Design review of an antibody Fv against a Chloroflexota SH3 domain-containing protein

The target was an SH3 domain-containing protein from Chloroflexota, possibly a single domain of it: MHYRVVADHVRSHDNTICFERGESIRVEQPDARYPGWWWCTDRRGRSGRVHESYFEEEDYRFVAREDYDARELTVCAGEVVEALDVRGDWALCRNSARETGWVPLAKLAPVASC

The starting binder was an antibody Fv: VH: QVQLQESGPGLVKPSETLSLTCTVSGGLSKSPLIAYGWIRQPPGKGLEWIGSIRYKGRTDYNPSLKSRVTISVDTSKNQFSLKMNSMTAADTAVYYCARAYVMDPSDFSDVQSYIFNYWGQGTLVTVSS VL: QSALTQPPSVSGAPGQRVAISCTGSSANIGAGNKVHWYQQLPRTAPKLLIYGNNIRASGVPDRFSGSQSGTSASLVITGLQPEDEADYFCQSFDRSLSAEVFGTGTKVTVL

Backbone model:
């Protein structure tokens, strides 16, 4: 699905959480702004937002269900991006330079045929 | 906009079983970070955790009550339930159902703990004397 | 008898600061277990105020704050308002009881 960026987004955090399927994740708190997203910490101590669909409970621990990188994509209004996945109010996007990262859906509008 | 509503009898005879149901508007969450629990409050007194249940059915009970408590979930009805056997006058209380975050209680733990973010209105259960 | 002890009551005038202590042990707060706080207005269900020691729940004013040190925690209300008159309960997991434990409760009276 292609989207047009309707408002600038600047990456809000660097060195953010990143994990592989099967890794243990510490869940710290729900995100105050985005329902279904949680601030989590990986085994290396990096923090970031993770959508609850990325992990499951196993033996009283939270474990990654799939690979994940919390990196946000910096984009400018007017750009067209491809949404690779959508979780809650964020989309995992790819720009024309094939860089990937998360962008809030509120900053995106579907490319309409008119 | 999660809403919880307790239902069940307000009066129970001594030695009988209490049965309460909580209906969750919008449905039970399948999230591993969400649980459902029962907490009670004797009139004029503090809060006591009874137990909690996950969508998949795993339960944690207060060990002081575990021998006579069963919590269950009915995913087809968006409900979870409390049964408590052998009721006595000491069990007279307001019973609350609640939805909780499931989180580690500390930086590392072999247990999980519950933070009750949404509560039902509560239902008074009186055990007749 | 309770694993988490609170003063039975505290009072303050509008605009003042009040603090509510929650005294635990090495089995709960002293083990590093986080503290959560609930407000219970008269004849209503409890409402989550603070969780994870110091994180305000959604919609909770910033005049409410929480802290933890050693085996104890504290809830502070600054700029006390008449609507803050309620009972307040702390909560933490207790490893020796293997249970969630609520504090004994504190009634806040606004003078």
């Amino acid at each position: 699905m292609h989207y047009r960026v309707v408002a600038d987004h600047v990456r809000s955090h660097d060195n953010t959480i990143c994990f592989e399927r099967g890794e243990s994740i510490r869940v710290e708190q729900p995100d105050a702004r985005y329902p279904g997203w949680w601030w989590c910490t990986d085994r290396r101590g990096r923090s970031g937002r993770v959508h609850e669909s990325y992990f499951e409970e196993e033996d009283y621990r939270f474990v990654a269900r799939e690979d994940y990188d919390a990196r946000e994509l910096t984009v400018c209004a007017g750009e067209v991006v491809e949404a690779l996945d959508v979780r809650g109010d964020w989309a995992l996007c790819r720009n024309s330079a094939r860089e990937t990262g998360w962008v809030p859906l509120a900053k995106l509008a579907p490319v309409a045929s008119c | 906009q999660v809403q919880l509503q307790e239902s069940g009898p307000g009066l129970v005879k001594p030695s009988e079983t209490l049965s309460l149901t909580c209906t969750v508007s919008g449905g039970l969450s399948k999230s591993p970070l969400i649980a459902y629990g029962w907490i009670r409050q004797p009139p004029g007194k503090g809060l006591e955790w009874i137990g909690s249940i996950r969508y998949k059915g795993r339960t944690d009970y207060n060990p002081s009550l575990k021998s006579r408590v069963t919590i269950s979930v009915d995913t087809s009805k968006n409900q979870f339930s409390l049964k408590m056997n052998s009721m006595t006058a000491a069990d007279t209380a307001v019973y609350y159902c609640a939805r909780a975050y499931v989180m580690d209680p500390s930086d590392f733990s072999d247990v999980q703990s519950y933070i009750f973010n949404y509560w039902g209105q509560g239902t008074l259960v009186t055990v007749s004397s | 008898q309770s694993a988490l002890t609170q003063p039975p009551s505290v009072s303050g005038a509008p605009g003042q600061r009040v603090a509510i202590s929650c005294t635990g042990s090495s089995a709960n707060i002293g083990a590093g277990n986080k503290v959560h706080w609930y407000q219970q207005l008269p004849r209503t269900a409890p409402k989550l105020l603070i969780y994870g020691n110091n994180i305000r729940a959604s919609g909770v004013p910033d005049r409410f704050s929480g802290s933890q040190s050693g085996t104890s925690a504290s809830l502070v209300i600054t700029g006390l308002q008449p609507e803050d008159e309620a009972d307040y309960f702390c909560q933490s997991f207790d490893r020796s009881l293997s249970a969630e434990v609520f504090g004994t409760g504190t009634k806040v009276t606004v003078l």

The site lay mostly on target strands, taking in Arg26 to Pro30, Trp38, and Phe55 to Phe62 with its short loop at Asp59 and Tyr60, along with the helical Glu52. It mixed aromatic and aliphatic side chains with many charged ones, most of them acidic.

Binder residues are marked HC for heavy chain or LC for light chain, and numbering is sequential along each chain rather than by an antibody scheme. All structures and binding effects here were inferred by computation, and none was measured.

Round 1 made HC Ser31→Glu and HC Leu33→Glu in CDR-H1, and predicted affinity fell. Neither the starting design nor the variant could be placed reliably on the target, so contacts offered no explanation. Two added carboxylates may have been a poor match for an acidic surface. The starting design remained the current lead.

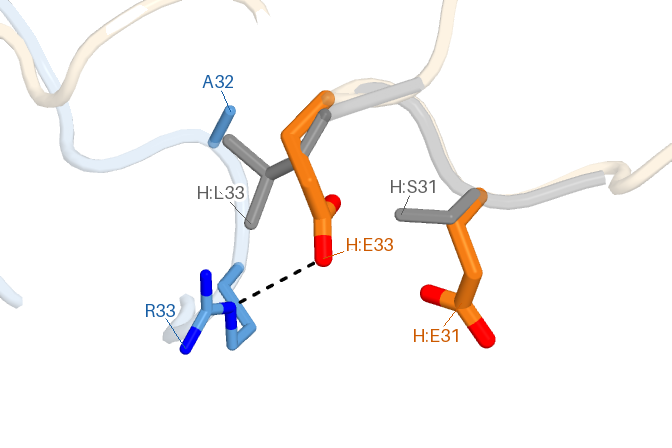
HC Ser31→Glu and HC Leu33→Glu near target Ala32 and Arg33, with the old binder laid onto the new pose, old side chains in gray, new ones in orange and target residues in blue. Only one of the repeated predictions is pictured each time, with dashes for its possible hydrogen bonds; the text goes by what most predictions agree on, which may be fewer bonds.

Round 2 paired HC Leu33→Tyr with HC Asp107→Glu in CDR-H3, which lowered predicted affinity. One substitution introduced a ring with a polar hydroxyl, and the other lengthened an acidic side chain. With the binding geometry still uncertain, the loss could not be traced to either.

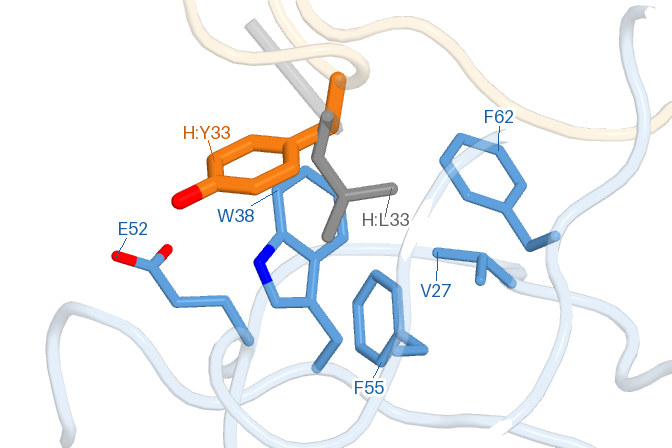
HC Leu33→Tyr with target Val27, Trp38, Glu52, Phe55 and Phe62.

In round 3, CDR-H3 received HC Tyr101→Asp and HC Gln112→Leu, and predicted affinity dropped. An aromatic ring became a short acid while an amide became a hydrocarbon, but no dependable model of the complex showed which mattered.

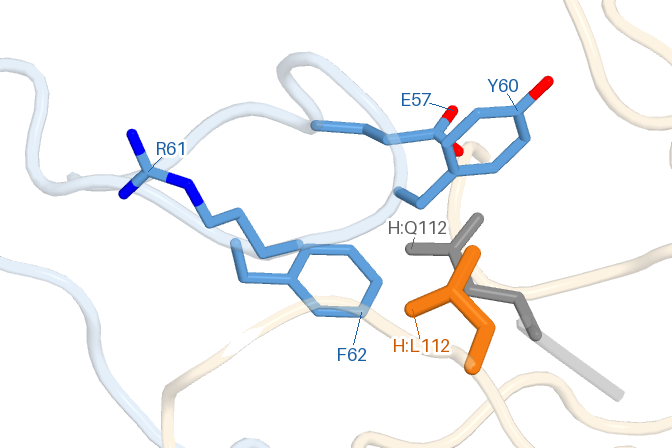
HC Gln112→Leu with target Glu57, Tyr60, Arg61 and Phe62.

Round 4 combined HC Arg58→Val in CDR-H2 with HC Asp104→Gly in CDR-H3. Predicted affinity fell. Each loop lost a charge, and glycine may have loosened CDR-H3, though the variant's position on the target was too uncertain to support a firm explanation.

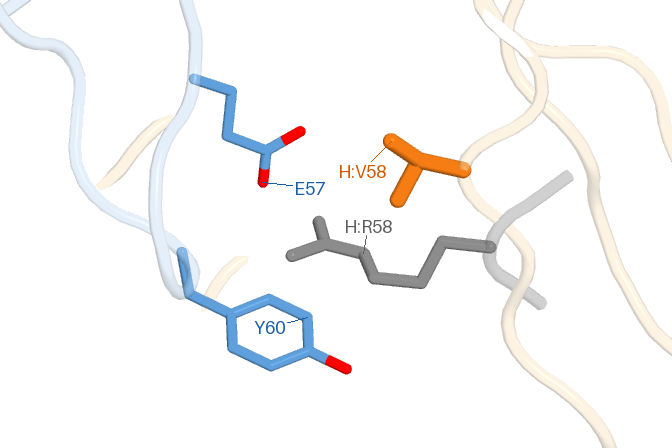
HC Arg58→Val with target Glu57 and Tyr60.

Round 5 tried HC Met103→Leu in CDR-H3 and the framework substitution LC Tyr51→Ser, leaving predicted affinity about the same. This variant could be placed on the target: HC Leu103 rested against target Val27 and Glu28, and LC Ser51 grazed target Glu28 and Gln29. Those contacts brought no clear advantage, and neither substitution was kept.

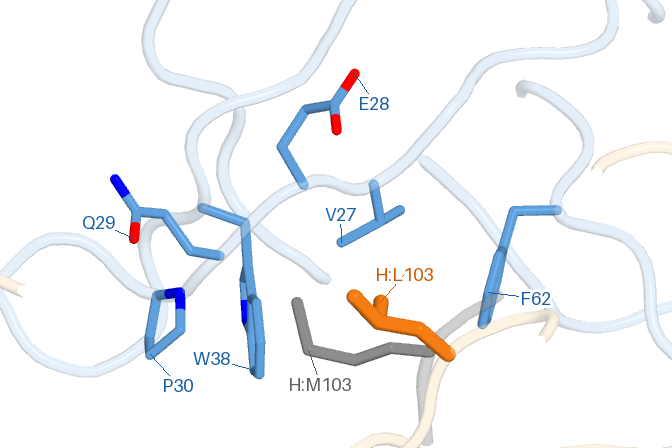
HC Met103→Leu with target Val27 to Pro30, Trp38 and Phe62.

With HC Leu33→Tyr and, in CDR-H3, HC Val111→Asn in round 6, predicted affinity declined. There were no trustworthy contacts to interpret. Both variants carrying HC Tyr33 had lost ground, which cast suspicion on the tyrosine, although each also carried a second substitution.

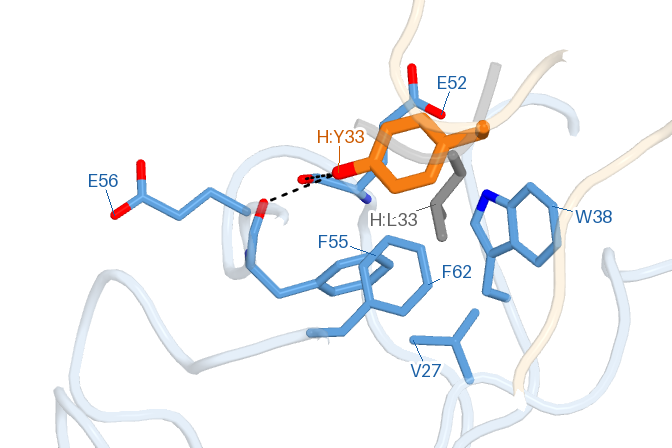
HC Leu33→Tyr with target Val27, Trp38, Glu52, Phe55, Glu56 and Phe62.

Round 7 introduced HC Phe108→Ile in CDR-H3 and LC Tyr51→Leu, and predicted affinity was essentially unchanged. Exchanging these rings for branched aliphatic side chains left the binding geometry unresolved, and the pair was set aside.

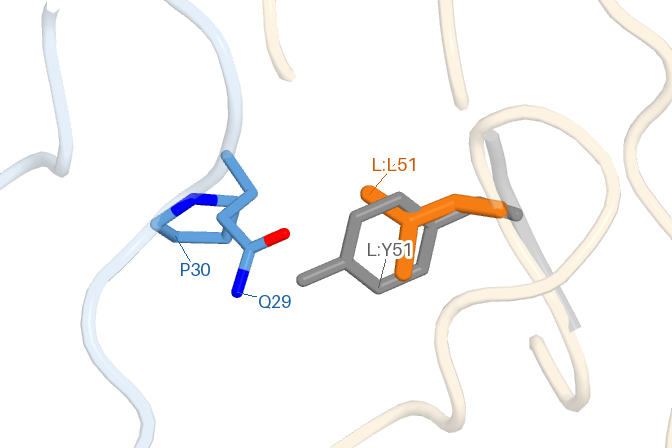
LC Tyr51→Leu with target Gln29 and Pro30.

Round 8 made HC Leu33→Ile and HC Met103→Ala. Predicted affinity held about level. Both positions stayed nonpolar, one with different branching and the other much shorter, and no convincing complex emerged. The starting design was still the current lead.

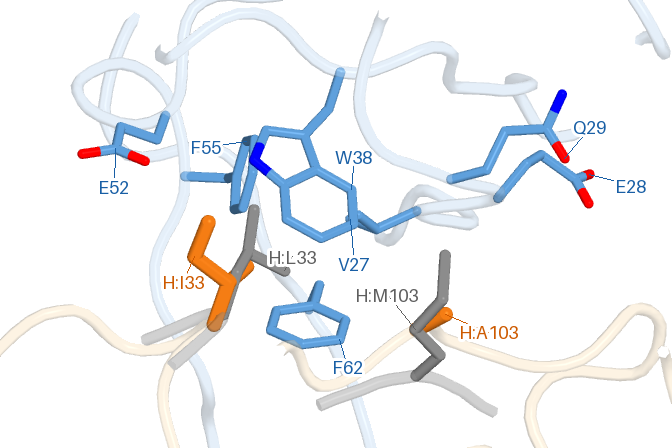
HC Leu33→Ile and HC Met103→Ala with target residues including Val27, Glu28, Trp38, Phe55 and Phe62.

Round 9 made the single substitution HC Pro32→Val in CDR-H1, and predicted affinity rose sharply. Where the proline design had no well-defined placement, HC Val32 now sat against target Phe55, Glu57 and Phe62. Its neighbor HC Leu33 lay among target Val27, Trp38, Glu52, Phe55 and Phe62. Proline restricts the backbone and lacks an amide hydrogen, so valine may have let the loop adopt a shape that fitted this largely hydrophobic patch, while offering its own methyl groups to the target's rings. This variant became the current lead.

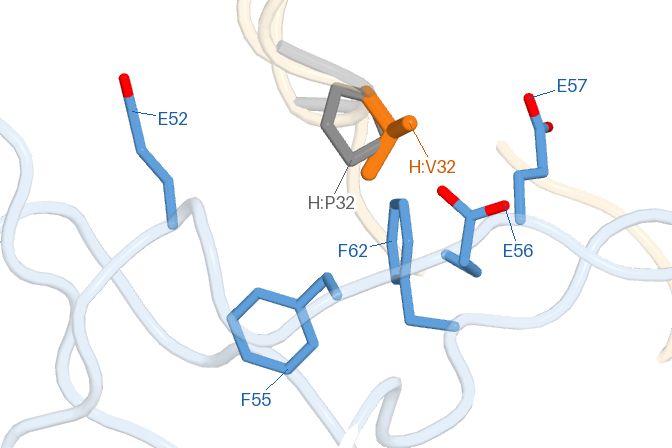
HC Pro32→Val with target Glu52, Phe55, Glu56, Glu57 and Phe62.

Round 10 added HC Leu33→Arg and HC Arg58→Ile, and predicted affinity fell steeply. In the current lead, HC Leu33 occupied the hydrophobic patch, while HC Arg58 formed a salt bridge with target Glu57 and leaned on target Tyr60. The variant could no longer be positioned with confidence. Putting a charge among nonpolar groups and removing a salt bridge were both plausible causes, and their effects could not be separated. Neither substitution was retained.

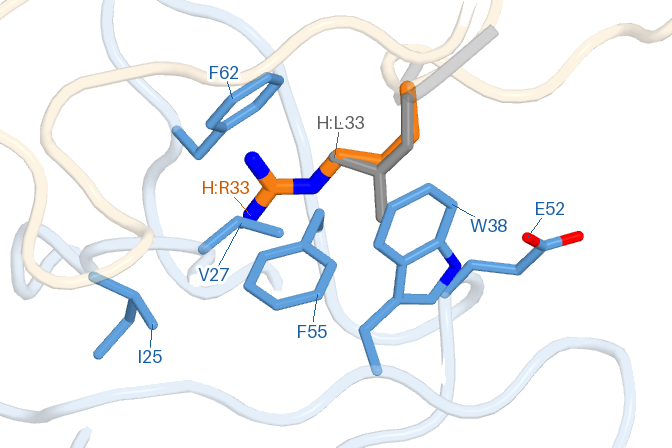
HC Leu33→Arg, with the variant laid onto the earlier design's pose, near target Ile25, Val27, Trp38, Glu52, Phe55 and Phe62.

In round 11, HC Asp104→Ala made little difference to predicted affinity. The aspartate had only brushed target Arg26 and Tyr60, and the alanine made no persistent contact. A hydrogen bond from HC Asp60 to target Tyr60 also disappeared. The acid at HC position 104 therefore seemed peripheral, and the current lead stood.

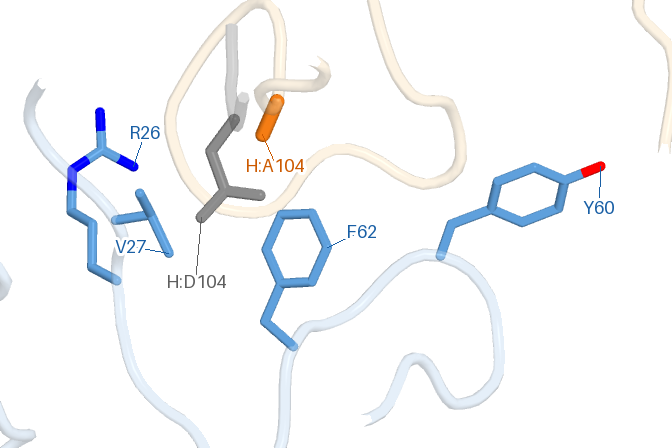
HC Asp104→Ala with target Arg26, Val27, Tyr60 and Phe62.

Round 12 brought together HC Val111→Asn and HC Gln112→Phe, and predicted affinity rose. HC position 111 made only glancing contact with target Tyr60, before and after. HC Gln112 had lain against that tyrosine and hydrogen-bonded to its backbone, whereas HC Phe112 gave up the bond and spread across target Glu57, Tyr60, Arg61 and Phe62. Elsewhere, HC Arg58 gained a hydrogen bond to the backbone of target Asp59, and HC Met103 lost its packing against target Val27. The broader aromatic contact looked the likelier source of the gain, though the pairing left that unproven. Both substitutions entered the current lead.

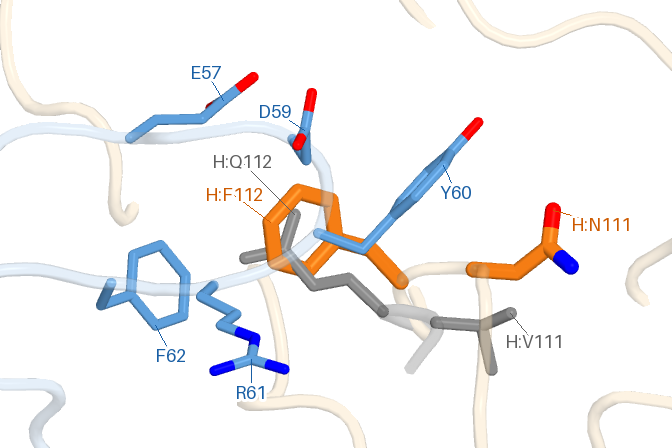
HC Val111→Asn and HC Gln112→Phe with target Glu57 and Asp59 to Phe62.

Round 13 tested HC Leu33→Gly with HC Val102→Ile in CDR-H3. The fall in predicted affinity was large. HC Gly33 only skimmed target Trp38 and Glu52, abandoning the leucine's contacts with target Val27, Phe55 and Phe62, while HC Ile102 met target Phe62 as the valine had. HC Ser31 also lost its packing against target Glu52, and HC Arg58 its bond to target Asp59. A new salt bridge from LC Lys34 to target Glu28 and packing of HC Asp60 against target Tyr60 did not compensate. Leaving the hydrophobic patch uncovered was the probable cost, and the variant was dropped.

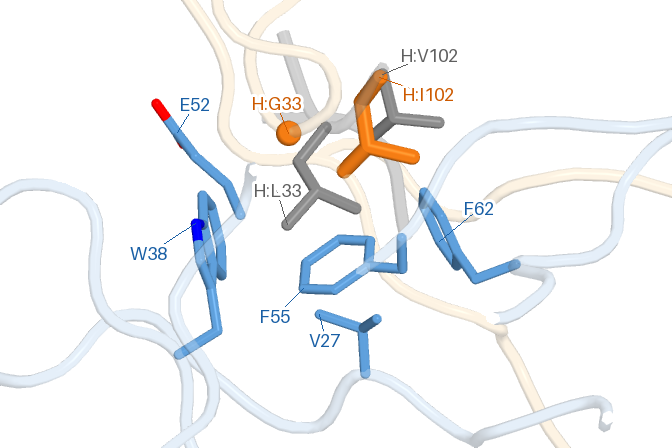
HC Leu33→Gly and HC Val102→Ile with target Val27, Trp38, Glu52, Phe55 and Phe62.

Round 14 made HC Phe112→Ser alone, and predicted affinity fell far below that of the current lead. With a small hydroxyl side chain replacing the ring that had covered target Glu57, Tyr60, Arg61 and Phe62, the Fv had no reliable placement. This suggested that the ring anchored CDR-H3, and HC Phe112 stayed.

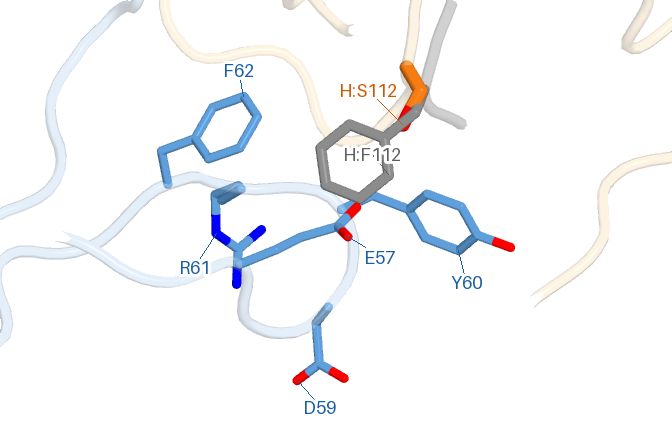
HC Phe112→Ser with target Glu57 and Asp59 to Phe62.

Round 15 combined HC Leu33→Phe with HC Val102→Ile, and predicted affinity went up. HC Phe33 engaged target Val27, Trp38, Glu52, Phe55 and Phe62, just as the leucine had, and HC Ile102 kept the contact with target Phe62. HC Asp60 settled against target Tyr60, while HC Arg58 lost its packing against target Glu57 and its bond to the backbone of target Asp59. This variant differed from that of round 13 only at HC position 33, so phenylalanine was clearly favored over glycine. Its ring may also have filled the aromatic patch better than leucine, but HC Ile102 could have contributed to that gain. Both substitutions were kept.

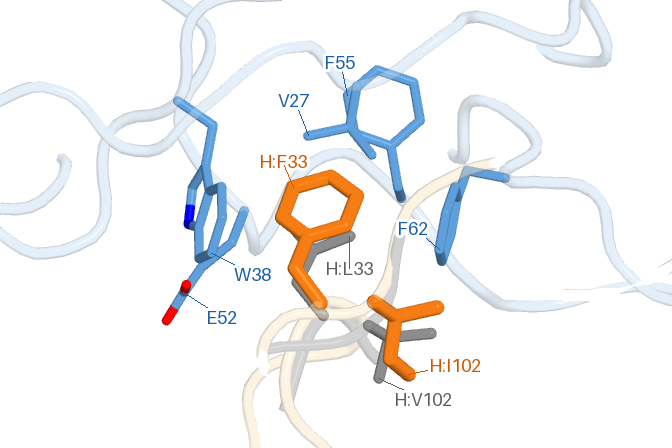
HC Leu33→Phe and HC Val102→Ile with target Val27, Trp38, Glu52, Phe55 and Phe62.

The best design overall came from round 15: VH: QVQLQESGPGLVKPSETLSLTCTVSGGLSKSVFIAYGWIRQPPGKGLEWIGSIRYKGRTDYNPSLKSRVTISVDTSKNQFSLKMNSMTAADTAVYYCARAYIMDPSDFSDNFSYIFNYWGQGTLVTVSS VL: QSALTQPPSVSGAPGQRVAISCTGSSANIGAGNKVHWYQQLPRTAPKLLIYGNNIRASGVPDRFSGSQSGTSASLVITGLQPEDEADYFCQSFDRSLSAEVFGTGTKVTVL

It carried HC Pro32→Val, HC Leu33→Phe, HC Val102→Ile, HC Val111→Asn and HC Gln112→Phe, with the light chain unchanged. Its predicted affinity was far above that of the starting design, and its interface was modelled with confidence.

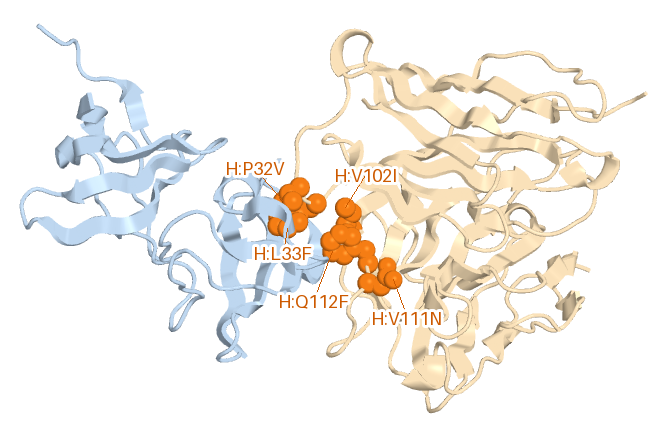
The whole final complex, with the target in pale blue, the binder in pale orange and side chains that differ from the start as orange spheres.

For this target, the predictions favored a hydrophobic core built from CDR-H1 and CDR-H3 around target Phe62. That meant valine in place of proline at HC position 32, a large nonpolar side chain at HC position 33 against target Val27, Trp38 and Phe55, and phenylalanine at HC position 112 against target Tyr60. HC Ile102 added contact with target Phe62, and HC Ile34 and HC Tyr101 with target Trp38.

Polar contacts surrounded that core in the model, although their individual worth was not established. HC Arg54 and HC Arg58 formed salt bridges with target Glu57, as did HC Asp107 with target Arg26. Hydrogen bonds joined HC Ser31 to target Glu52, HC Asp60 to target Tyr60, and the backbone of HC Ser109 to target Arg61. The light chain played a small part, meeting target Gln29 through LC Tyr51 and LC Ile55.

The predictions argued most directly against proline at HC position 32 and serine at HC position 112, and against glycine at HC position 33. On the weaker evidence of paired substitutions, they also disfavored a charge or tyrosine at HC position 33 and the replacement of HC Arg58 with an aliphatic side chain.